The target is a PKD domain-containing protein from Pedobacter, possibly a single domain of it.

Target sequence: MKIEKLIGCLLIVAMSFVACKKTSERVIDCFGESFLLSVHVKVNEANGKQVATEVKYLGSKTISGIKWEYGDGSTESTTGLVGNHTYASAGTYTVKARVSFRDGKSSCEVDPTKNVSIQ

Starting nanobody, numbered sequentially along the chain: EVQLVESGGGLVQPGGSLRLSCAASGYFTSSYTIGWYRQAPGKGREFVAAIPPGDITRYADSVKGRFTISRDNSKNTVYLQMNSLRAEDTAVYYCAALDEDDPYLTYWGQGTQVTVSS

This is the structural model for those sequences.
Amino acid sequence: MKIEKLIGCLLIVAMSFVACKKTSERVIDCFGESFLLSVHVKVNEANGKQVATEVKYLGSKTISGIKWEYGDGSTESTTGLVGNHTYASAGTYTVKARVSFRDGKSSCEVDPTKNVSIQ
Amino acid sequence: EVQLVESGGGLVQPGGSLRLSCAASGYFTSSYTIGWYRQAPGKGREFVAAIPPGDITRYADSVKGRFTISRDNSKNTVYLQMNSLRAEDTAVYYCAALDEDDPYLTYWGQGTQVTVSS
């Protein structure tokens, strides 16, 4: 009875959805990039709770950013390849670099790690 | 620790074939993913193929249907059969082993040159 008016609204939404997208999502295959990444951690000699972290990359793709997870609940987002952190306590922590790659509008993520012992 | 030694590179004409070998000097564990990478002069390293433990082999789109990766665990060796070679396949080819356990670490071989030229 009133469903036809609703159908008209739904068709407009559906047509907008169909007209807006043929999804051309291009997922970059980052599997191969996992071998080309490493995380390096240097503990500061003057303060053994301070670290500098770095991603080394041997490939040719564009790194768009890194989200660091320091293993103590702290995170840092960087556009460069270097992170810095000071741990509150001694312990063994897993540093993770969530490395984002960009190819046009497509992206993917590879998450290399490194364990560090803090005294 | 594993060390990797590549062999089988050389000069070949377009359309030809080569088989590369990657021999481990240590013990291959079932946990390593072994891959082949290549580097043309002035470029970064590029993924070619990989054989994860128990997983489906993977290939770069540029080599699918032409290259085949295989593993012989009795010889601690991974192979890359390269068929229908083209000039753009010219590069140094590297074998790599990824240990995702402790720590996340890639081991690299020294590389072997492949040149595809008339």
């Amino acid at each position: 009875m009133k469903i036809e008016k609703l159908i008209g609204c739904l068709l407009i939404v559906a047509m907008s959805f169909v007209a807006c997208k043929k999804t051309s999502e291009r997922v970059i295959d980052c599997f191969g990039e996992s071998f080309l990444l490493s995380v390096h951690v240097k503990v500061n000699e003057a303060n053994g709770k301070q670290v500098a972290t770095e991603v080394k990359y041997l490939g040719s793709k564009t790194i768009s950013g890194i989200k660091w997870e320091y293993g103590d609940g702290s995170t840092e987002s960087t556009t460069g390849l270097v992170g810095n952190h000071t741990y509150a306590s001694a312990g063994t922590y897993t540093v993770k670099a969530r490395v984002s790659f960009r190819d046009g509008k497509s992206s993917c993520e590879v998450d290399p790690t490194k364990n560090v012992s803090i005294q | 620790e594993v060390q990797l030694v590549e062999s089988g590179g050389g000069l070949v004409q377009p359309g030809g074939s080569l088989r590369l070998s990657c021999a481990a000097s240590g013990y291959f564990t079932s946990s390593y993913t072994i891959g082949w990478y290549r580097q043309a002069p002035g470029k970064g390293r590029e993924f070619v193929a990989a054989i994860p433990p128990g997983d489906i082999t993977r290939y770069a789109d540029s080599v699918k249907g032409r290259f085949t990766i295989s593993r012989d665990n009795s010889k601690n060796t991974v192979y890359l059969q390269m068929n229908s070679l083209r000039a753009e396949d010219t590069a140094v080819y590297y074998c790599a082993a990824l240990d995702e356990d402790d720590p996340y670490l890639t081991y690299w071989g020294q590389g072997t040159q492949v040149t595809v030229s008339s």

All structures and outcomes here are computed, and none has been confirmed by experiment.

## Mutant 1

Q: For tighter binding, is the nanobody worth making with Asp101 to Gly and Tyr104 to Trp, both in CDR3?

A: Probably yes: predicted binding improves, and it becomes the working design. Trp104 keeps tyrosine's hydrogen bond to the target's Ser34 backbone and adds one to the Leu37 backbone. Its larger ring still meets Ser34 and Pro112, and trades Thr113 for Val110 and Asp111. Residue 101 makes no lasting contact either way, though it may share the credit.

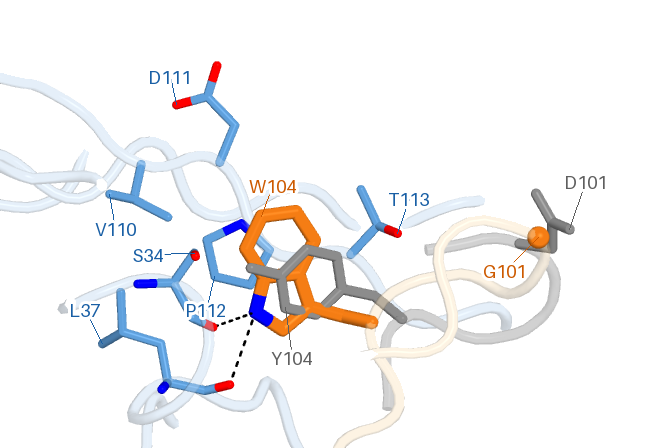
Tyr104 to Trp and Asp101 to Gly near target Ser34, Leu37 and Val110 through Thr113, with old side chains gray, new ones orange and the target blue. Throughout, dashed lines are the polar contacts of just the one model drawn; the description keeps to bonds found in a majority of the models.

## Mutant 2

Q: How does binding shift with Gly35 to Thr in CDR1 and Leu98 to Ile in CDR3?

A: It shifts far downward in the prediction. Ile98 still rests against the target's Phe35, but the binder's Thr33, Tyr37 and Ala96 all lose that ring. Gly35 only grazes it, so adding a side chain there may disturb the ring's seat.

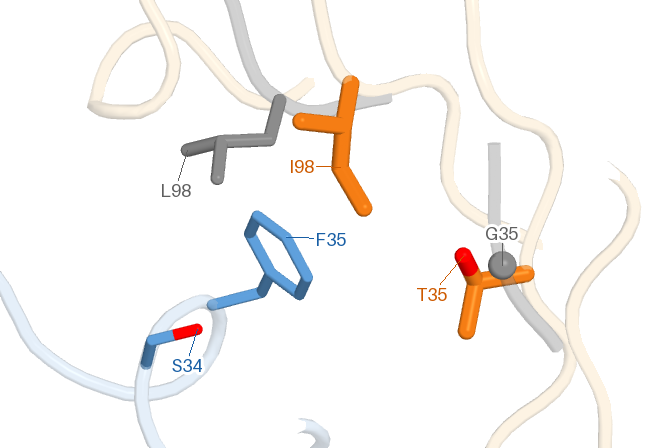
Leu98 to Ile and Gly35 to Thr, with target Ser34 and Phe35.

## Mutant 3

Q: Do Arg58 to Ser in CDR2 and Pro103 to Asn in CDR3 make a stronger binder or a weaker one?

A: A weaker one, as modelled. Ser58 still touches the target's Phe31 but gives up arginine's salt bridge to Asp29. That loss may outweigh the new hydrogen bonds from Asn103 to the target's Asn115 backbone and from its neighbours to Thr113.

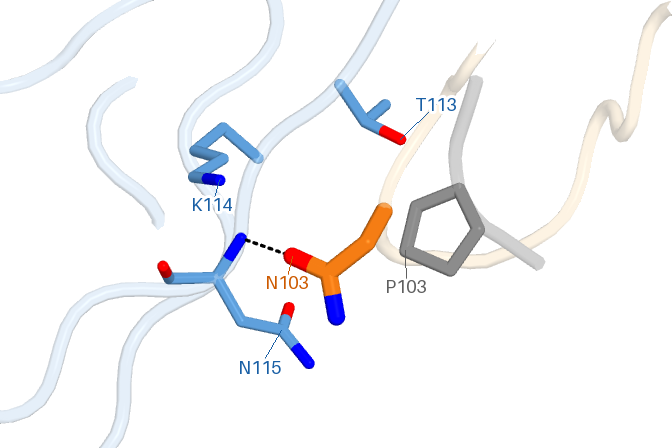
Pro103 to Asn, with target Thr113, Lys114 and Asn115.

## Mutant 4

Q: Is Gly35 to Leu, with Pro52 to Leu in CDR2, an upgrade?

A: No, it is a predicted downgrade. Leu35 reaches the target's Phe35, but the binder's Thr33, Tyr37 and Ala96 again lose it, suggesting that leucine displaces the ring. Residue 52 only brushes the target's Phe31, before and after.

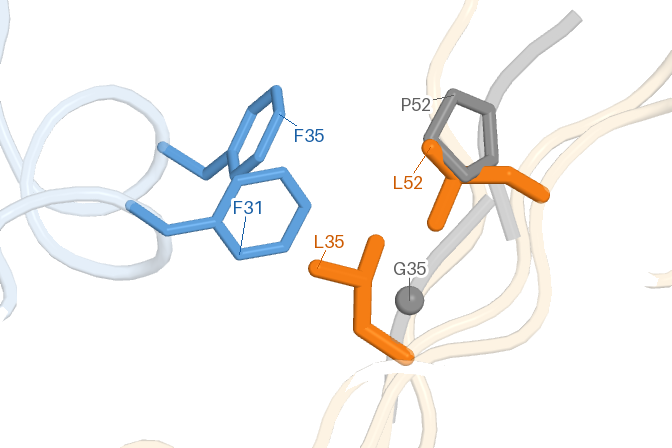
Gly35 to Leu and Pro52 to Leu, with target Phe31 and Phe35.

## Mutant 5

Q: Is a mutant with Pro52 to Met and Trp104 to Asn worth synthesizing?

A: No, it is expected to bind worse. Met52 settles against the target's Phe31, but Asn104 replaces all of tryptophan's contacts with a hydrogen bond to the target's Thr113 backbone. A small amide probably cannot cover the surface the ring does.

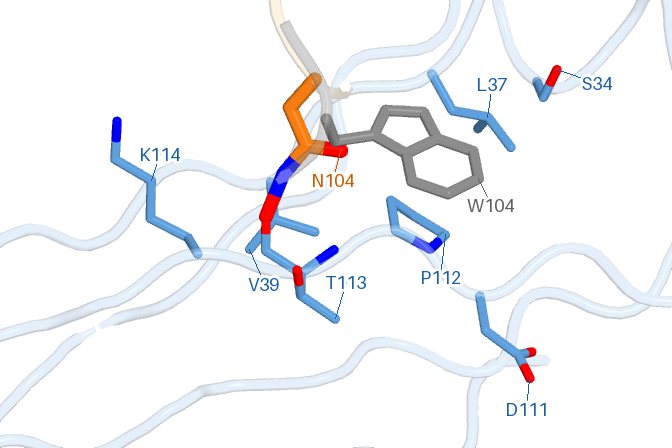
Trp104 to Asn, with target residues including Ser34, Leu37, Pro112 and Thr113.

## Mutant 6

Q: Which way, if any, does binding move with Gly35 to Ala and Arg58 to Tyr?

A: Sharply downward, by the prediction. No reliable bound arrangement emerges, so the new contacts cannot be read. A methyl group might crowd the target's Phe35, and tyrosine lacks the charge to pair with its Asp29.

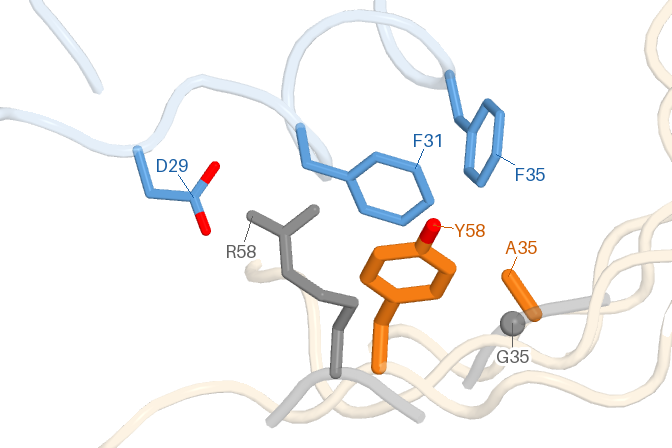
Arg58 to Tyr and Gly35 to Ala, with target Asp29, Phe31 and Phe35.

## Mutant 7

Q: Is Gly35 to Leu, with Thr106 to Ile in CDR3, stronger or weaker than the working design?

A: It is predicted to be much weaker. Ile106, lacking a hydroxyl, loses threonine's hydrogen bond to the target's Phe35 backbone and most of its packing there. Leu35 meets that ring while the binder's Tyr37 and Ala96 lose it, and Trp104 loses its bond to target Ser34.

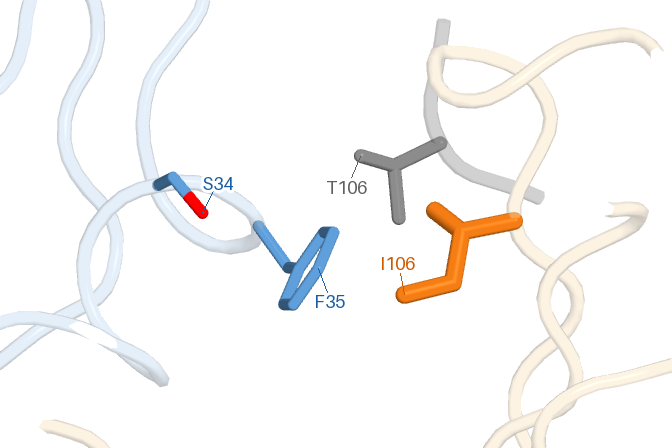
Thr106 to Ile, with target Ser34 and Phe35.

## Mutant 8

Q: Does Thr33 to Asp in CDR1, with Arg58 to Tyr, improve on the working design?

A: No, computed binding drops. Asp33 keeps the target's Phe35 and adds Phe31, a ring that the binder's Pro52 gains and Phe47 loses. Tyr58 stays on Phe31 without the salt bridge to target Asp29, a plausible cost.

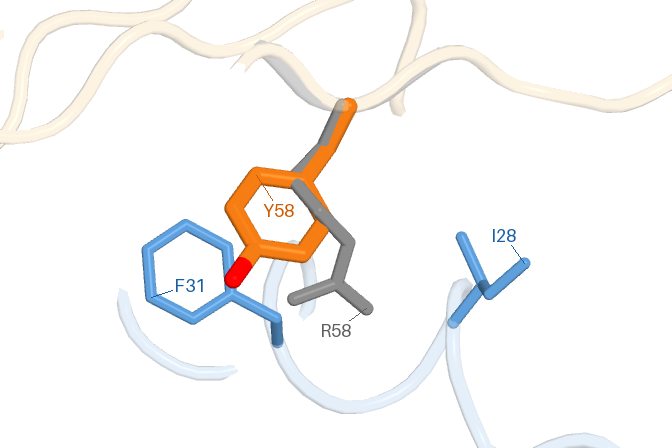
Arg58 to Tyr, with target Ile28 and Phe31 and the old binder overlaid on the new pose.

## Mutant 9

Q: Would Ala50 to Met in CDR2, with Trp104 to Ile, be worth making?

A: No, the prediction is weaker binding. Ile104 holds no lasting contact, suggesting that hydrophobicity alone cannot replace the ring. Met50 extends from the target's Phe31 to Phe35, but the binder's Phe47 loses Phe31 and Thr106 loses its hydrogen bond.

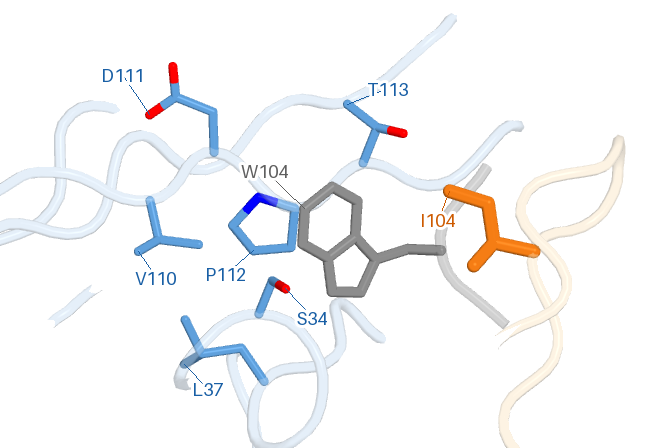
Trp104 to Ile, with target Ser34, Leu37 and Val110 through Thr113.

## Mutant 10

Q: What happens to binding with Thr33 to Asn and, in CDR3, Ala96 to Pro?

A: Modelled binding falls. Both original residues lie against the target's Phe35, whereas Asn33 only skims it and Pro96 leaves it. The binder shifts position: Pro103 gains Phe35, but Tyr37 loses it, and Arg45 and Trp104 lose contacts too. Proline may distort the backbone beside the ring.

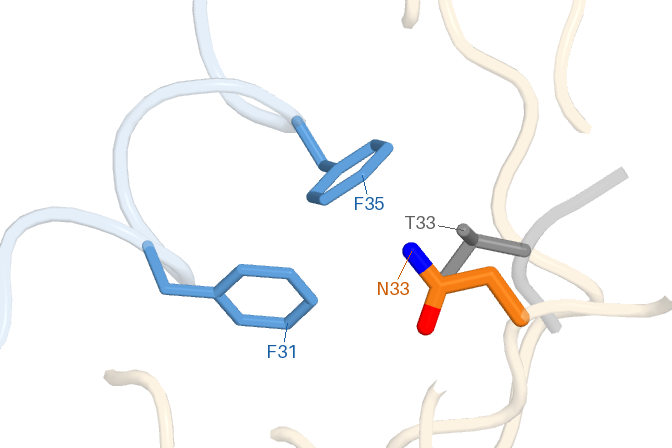
Thr33 to Asn, with target Phe31 and Phe35.

## Mutant 11

Q: Do Glu100 to Arg in CDR3 and Trp104 to Tyr strengthen or weaken the binder?

A: Neither: predicted binding is about equal, and the working design stays. Tyr104 keeps the target's Ser34 backbone and Pro112 but loses Leu37, Val110 and Asp111. New hydrogen bonds from Arg100 to target Ser34 and from Asp102 to target Asn115 may compensate.

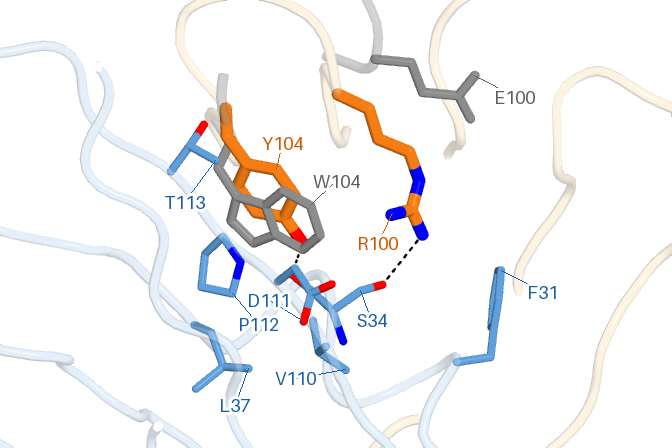
Trp104 to Tyr and Glu100 to Arg, with target residues including Ser34, Leu37 and Pro112.

## Mutant 12

Q: Is Ala50 to Leu with Thr106 to Trp a step up?

A: No, it is a large predicted step down. Leu50 adds the target's Phe35, and Trp106 keeps its backbone bond while reaching target Leu37 and Ser38. However, the binder's Phe47 slips from Phe31 to Asp29, and Trp104 loses its hydrogen bonds. The added bulk seems to push established contacts aside.

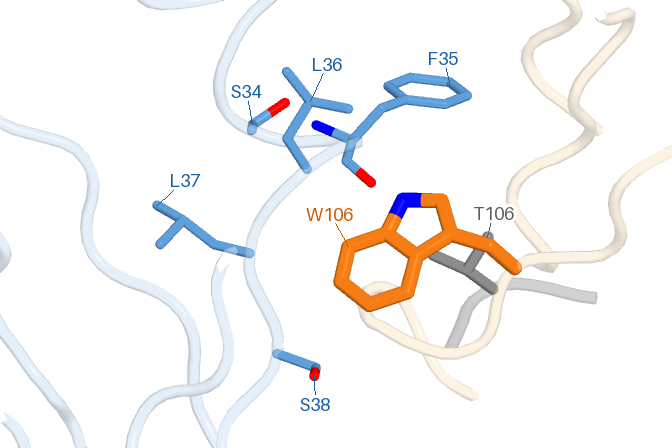
Thr106 to Trp, with target Ser34 through Ser38.

## Mutant 13

Q: Should a mutant with Glu100 to Arg and Asp102 to Gly in CDR3 be synthesized?

A: Probably yes: it is predicted to bind better and becomes the working design. Neither position holds the target before or after, and the only gain is the binder's Pro52 on target Phe31. The contacts explain little; altered loop charge or flexibility might help.

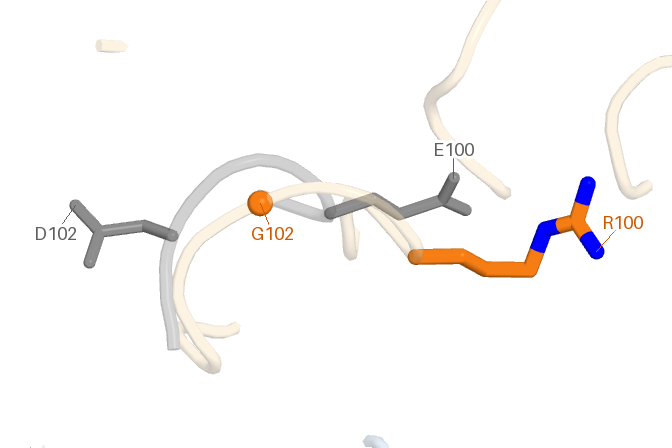
Glu100 to Arg and Asp102 to Gly, with no target residue near enough to draw.

## Mutant 14

Q: How does binding respond to Thr29 to Val and Thr33 to Asp, both in CDR1?

A: It is computed to decline. The binder's residue 29 stays clear of the target, Asp33 retains target Phe35, and Arg100 gains a hydrogen bond to target Ser34. These contacts do not account for the decline.

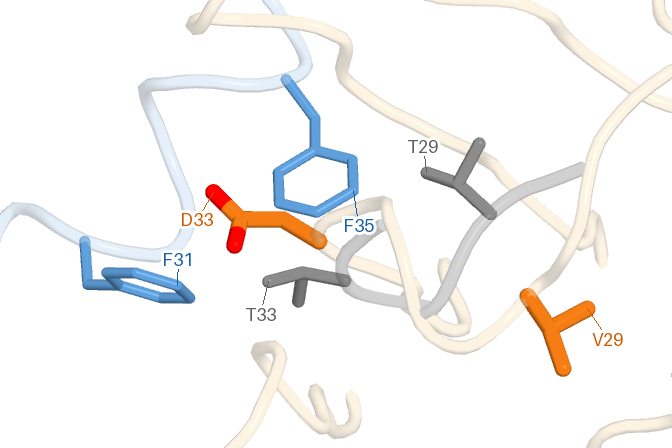
Thr33 to Asp and Thr29 to Val, with target Phe31 and Phe35.

## Mutant 15

Q: On the current working design, do Arg58 to Ser and Pro103 to Asn give stronger or weaker binding?

A: Far weaker, the prediction says. Asn103 again bonds to the target's Asn115 backbone, but Ser58 hardly reaches target Phe31, Pro52 loses that ring, and Arg45 and Trp104 also lose contacts. Arg58 has no salt bridge in this working design, so its long side chain may matter for packing too.

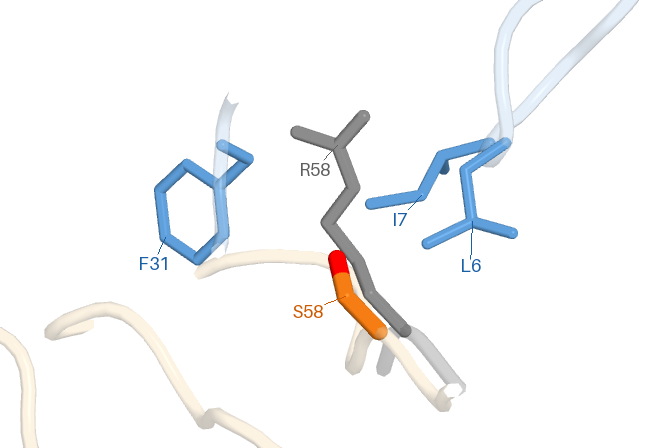
Arg58 to Ser, with target Leu6, Ile7 and Phe31.

## Mutant 16

Q: Is Thr33 to Asp with Pro103 to Asn an upgrade?

A: Yes, a predicted upgrade, and it becomes the working design. Asp33 stays on the target's Phe35. Asn103 bonds to the target's Asn115 backbone and Gly102 to Thr113 and Lys114, although Trp104 loses its Leu37 bond. Removing proline may let the loop lie along this stretch. Both mutations appear earlier in weaker mutants, so their partners seem to matter.

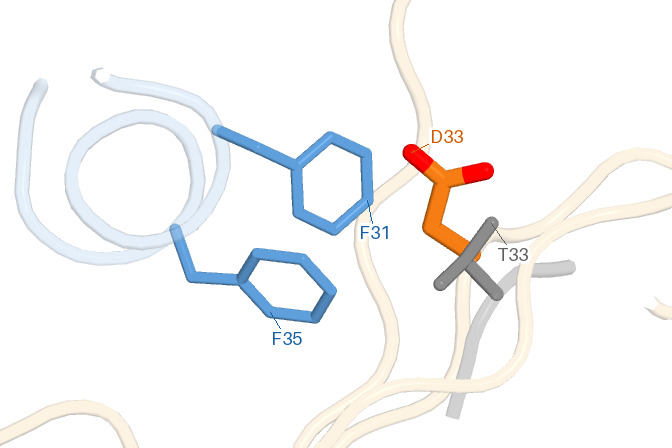
Thr33 to Asp, with target Phe31 and Phe35.

## Mutant 17

Q: Are Arg58 to Phe and Leu98 to Phe worth making together?

A: No, binding is expected to worsen. Phe98 meets the target's Ser34 and Phe35 just as leucine does. Phe58 keeps target Phe31 but forfeits the Asp29 salt bridge, which is present again in the working design. Gly102 loses its hydrogen bonds, and Trp104 regaining target Leu37 apparently falls short of compensating.

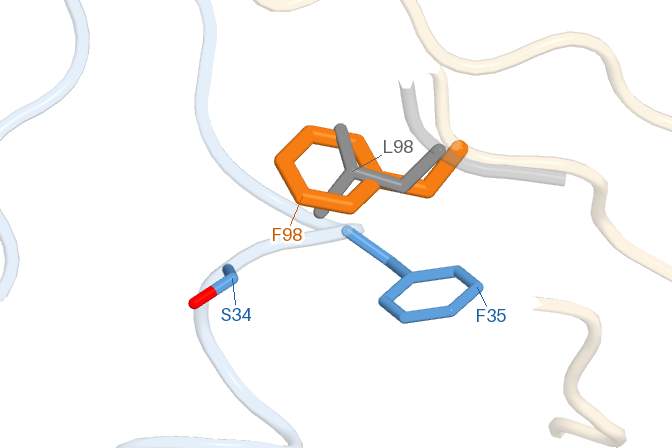
Leu98 to Phe, with target Ser34 and Phe35.

## Mutant 18

Q: Where does binding go with Gly35 to Val and Gly102 to Ser?

A: Steeply down, as modelled. Val35 touches the target's Phe35 while the binder's Ala96 and Trp108 lose it. Ser102 loses the bonds to target Thr113 and Lys114, perhaps because they need a backbone shape that glycine adopts more easily.

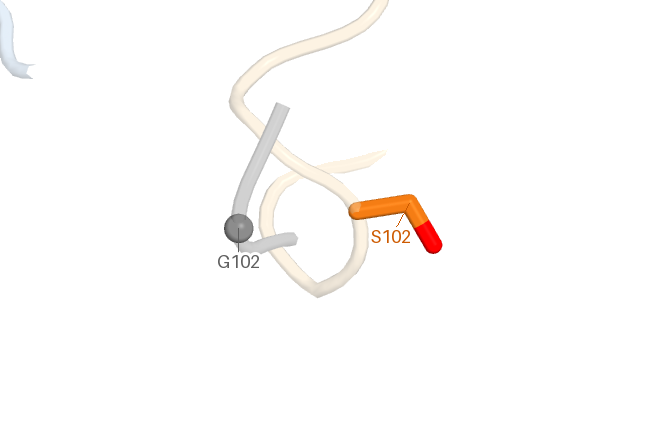
Gly102 to Ser, with the old binder overlaid on the new pose and no target residue near enough to draw.

## What this target wants

Mutant 16 is the best overall, predicted to bind far better than the start. It carries Thr33 to Asp, Glu100 to Arg, Asp101 to Gly, Asp102 to Gly, Tyr104 to Trp and Pro103 to Asn.

Final sequence: EVQLVESGGGLVQPGGSLRLSCAASGYFTSSYDIGWYRQAPGKGREFVAAIPPGDITRYADSVKGRFTISRDNSKNTVYLQMNSLRAEDTAVYYCAALDRGGNWLTYWGQGTQVTVSS

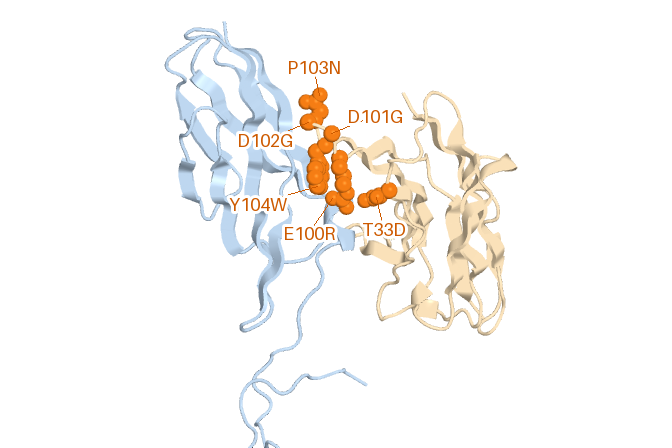
The final complex, with the target pale blue, the binder pale orange and changed side chains as orange spheres.

The predictions favor a close fit around the target's helical Phe31, Phe35 and Leu36. The binder's framework supplies large side chains (Tyr37, Arg45, Phe47, Trp108), while small Gly35, Ala50 and Ala96 appear to leave room for the target's rings. Leu98 and Asp33 flank target Phe35, and Thr106 bonds to its backbone. Arg58 offers both length for target Phe31 and charge for Asp29.

In CDR3, they favor a hydrogen-bonding aromatic at 104, with tryptophan making the broadest contact, preceded by Gly101, Gly102 and Asn103 bonding along the target's Thr113 to Asn115.

They disfavor any side chain tried at binder position 35, replacing Arg58, bulk at 50 or 106, and a nonaromatic residue at 104. Every mutation comes paired with another, so these preferences are inferences, firmest where they recur.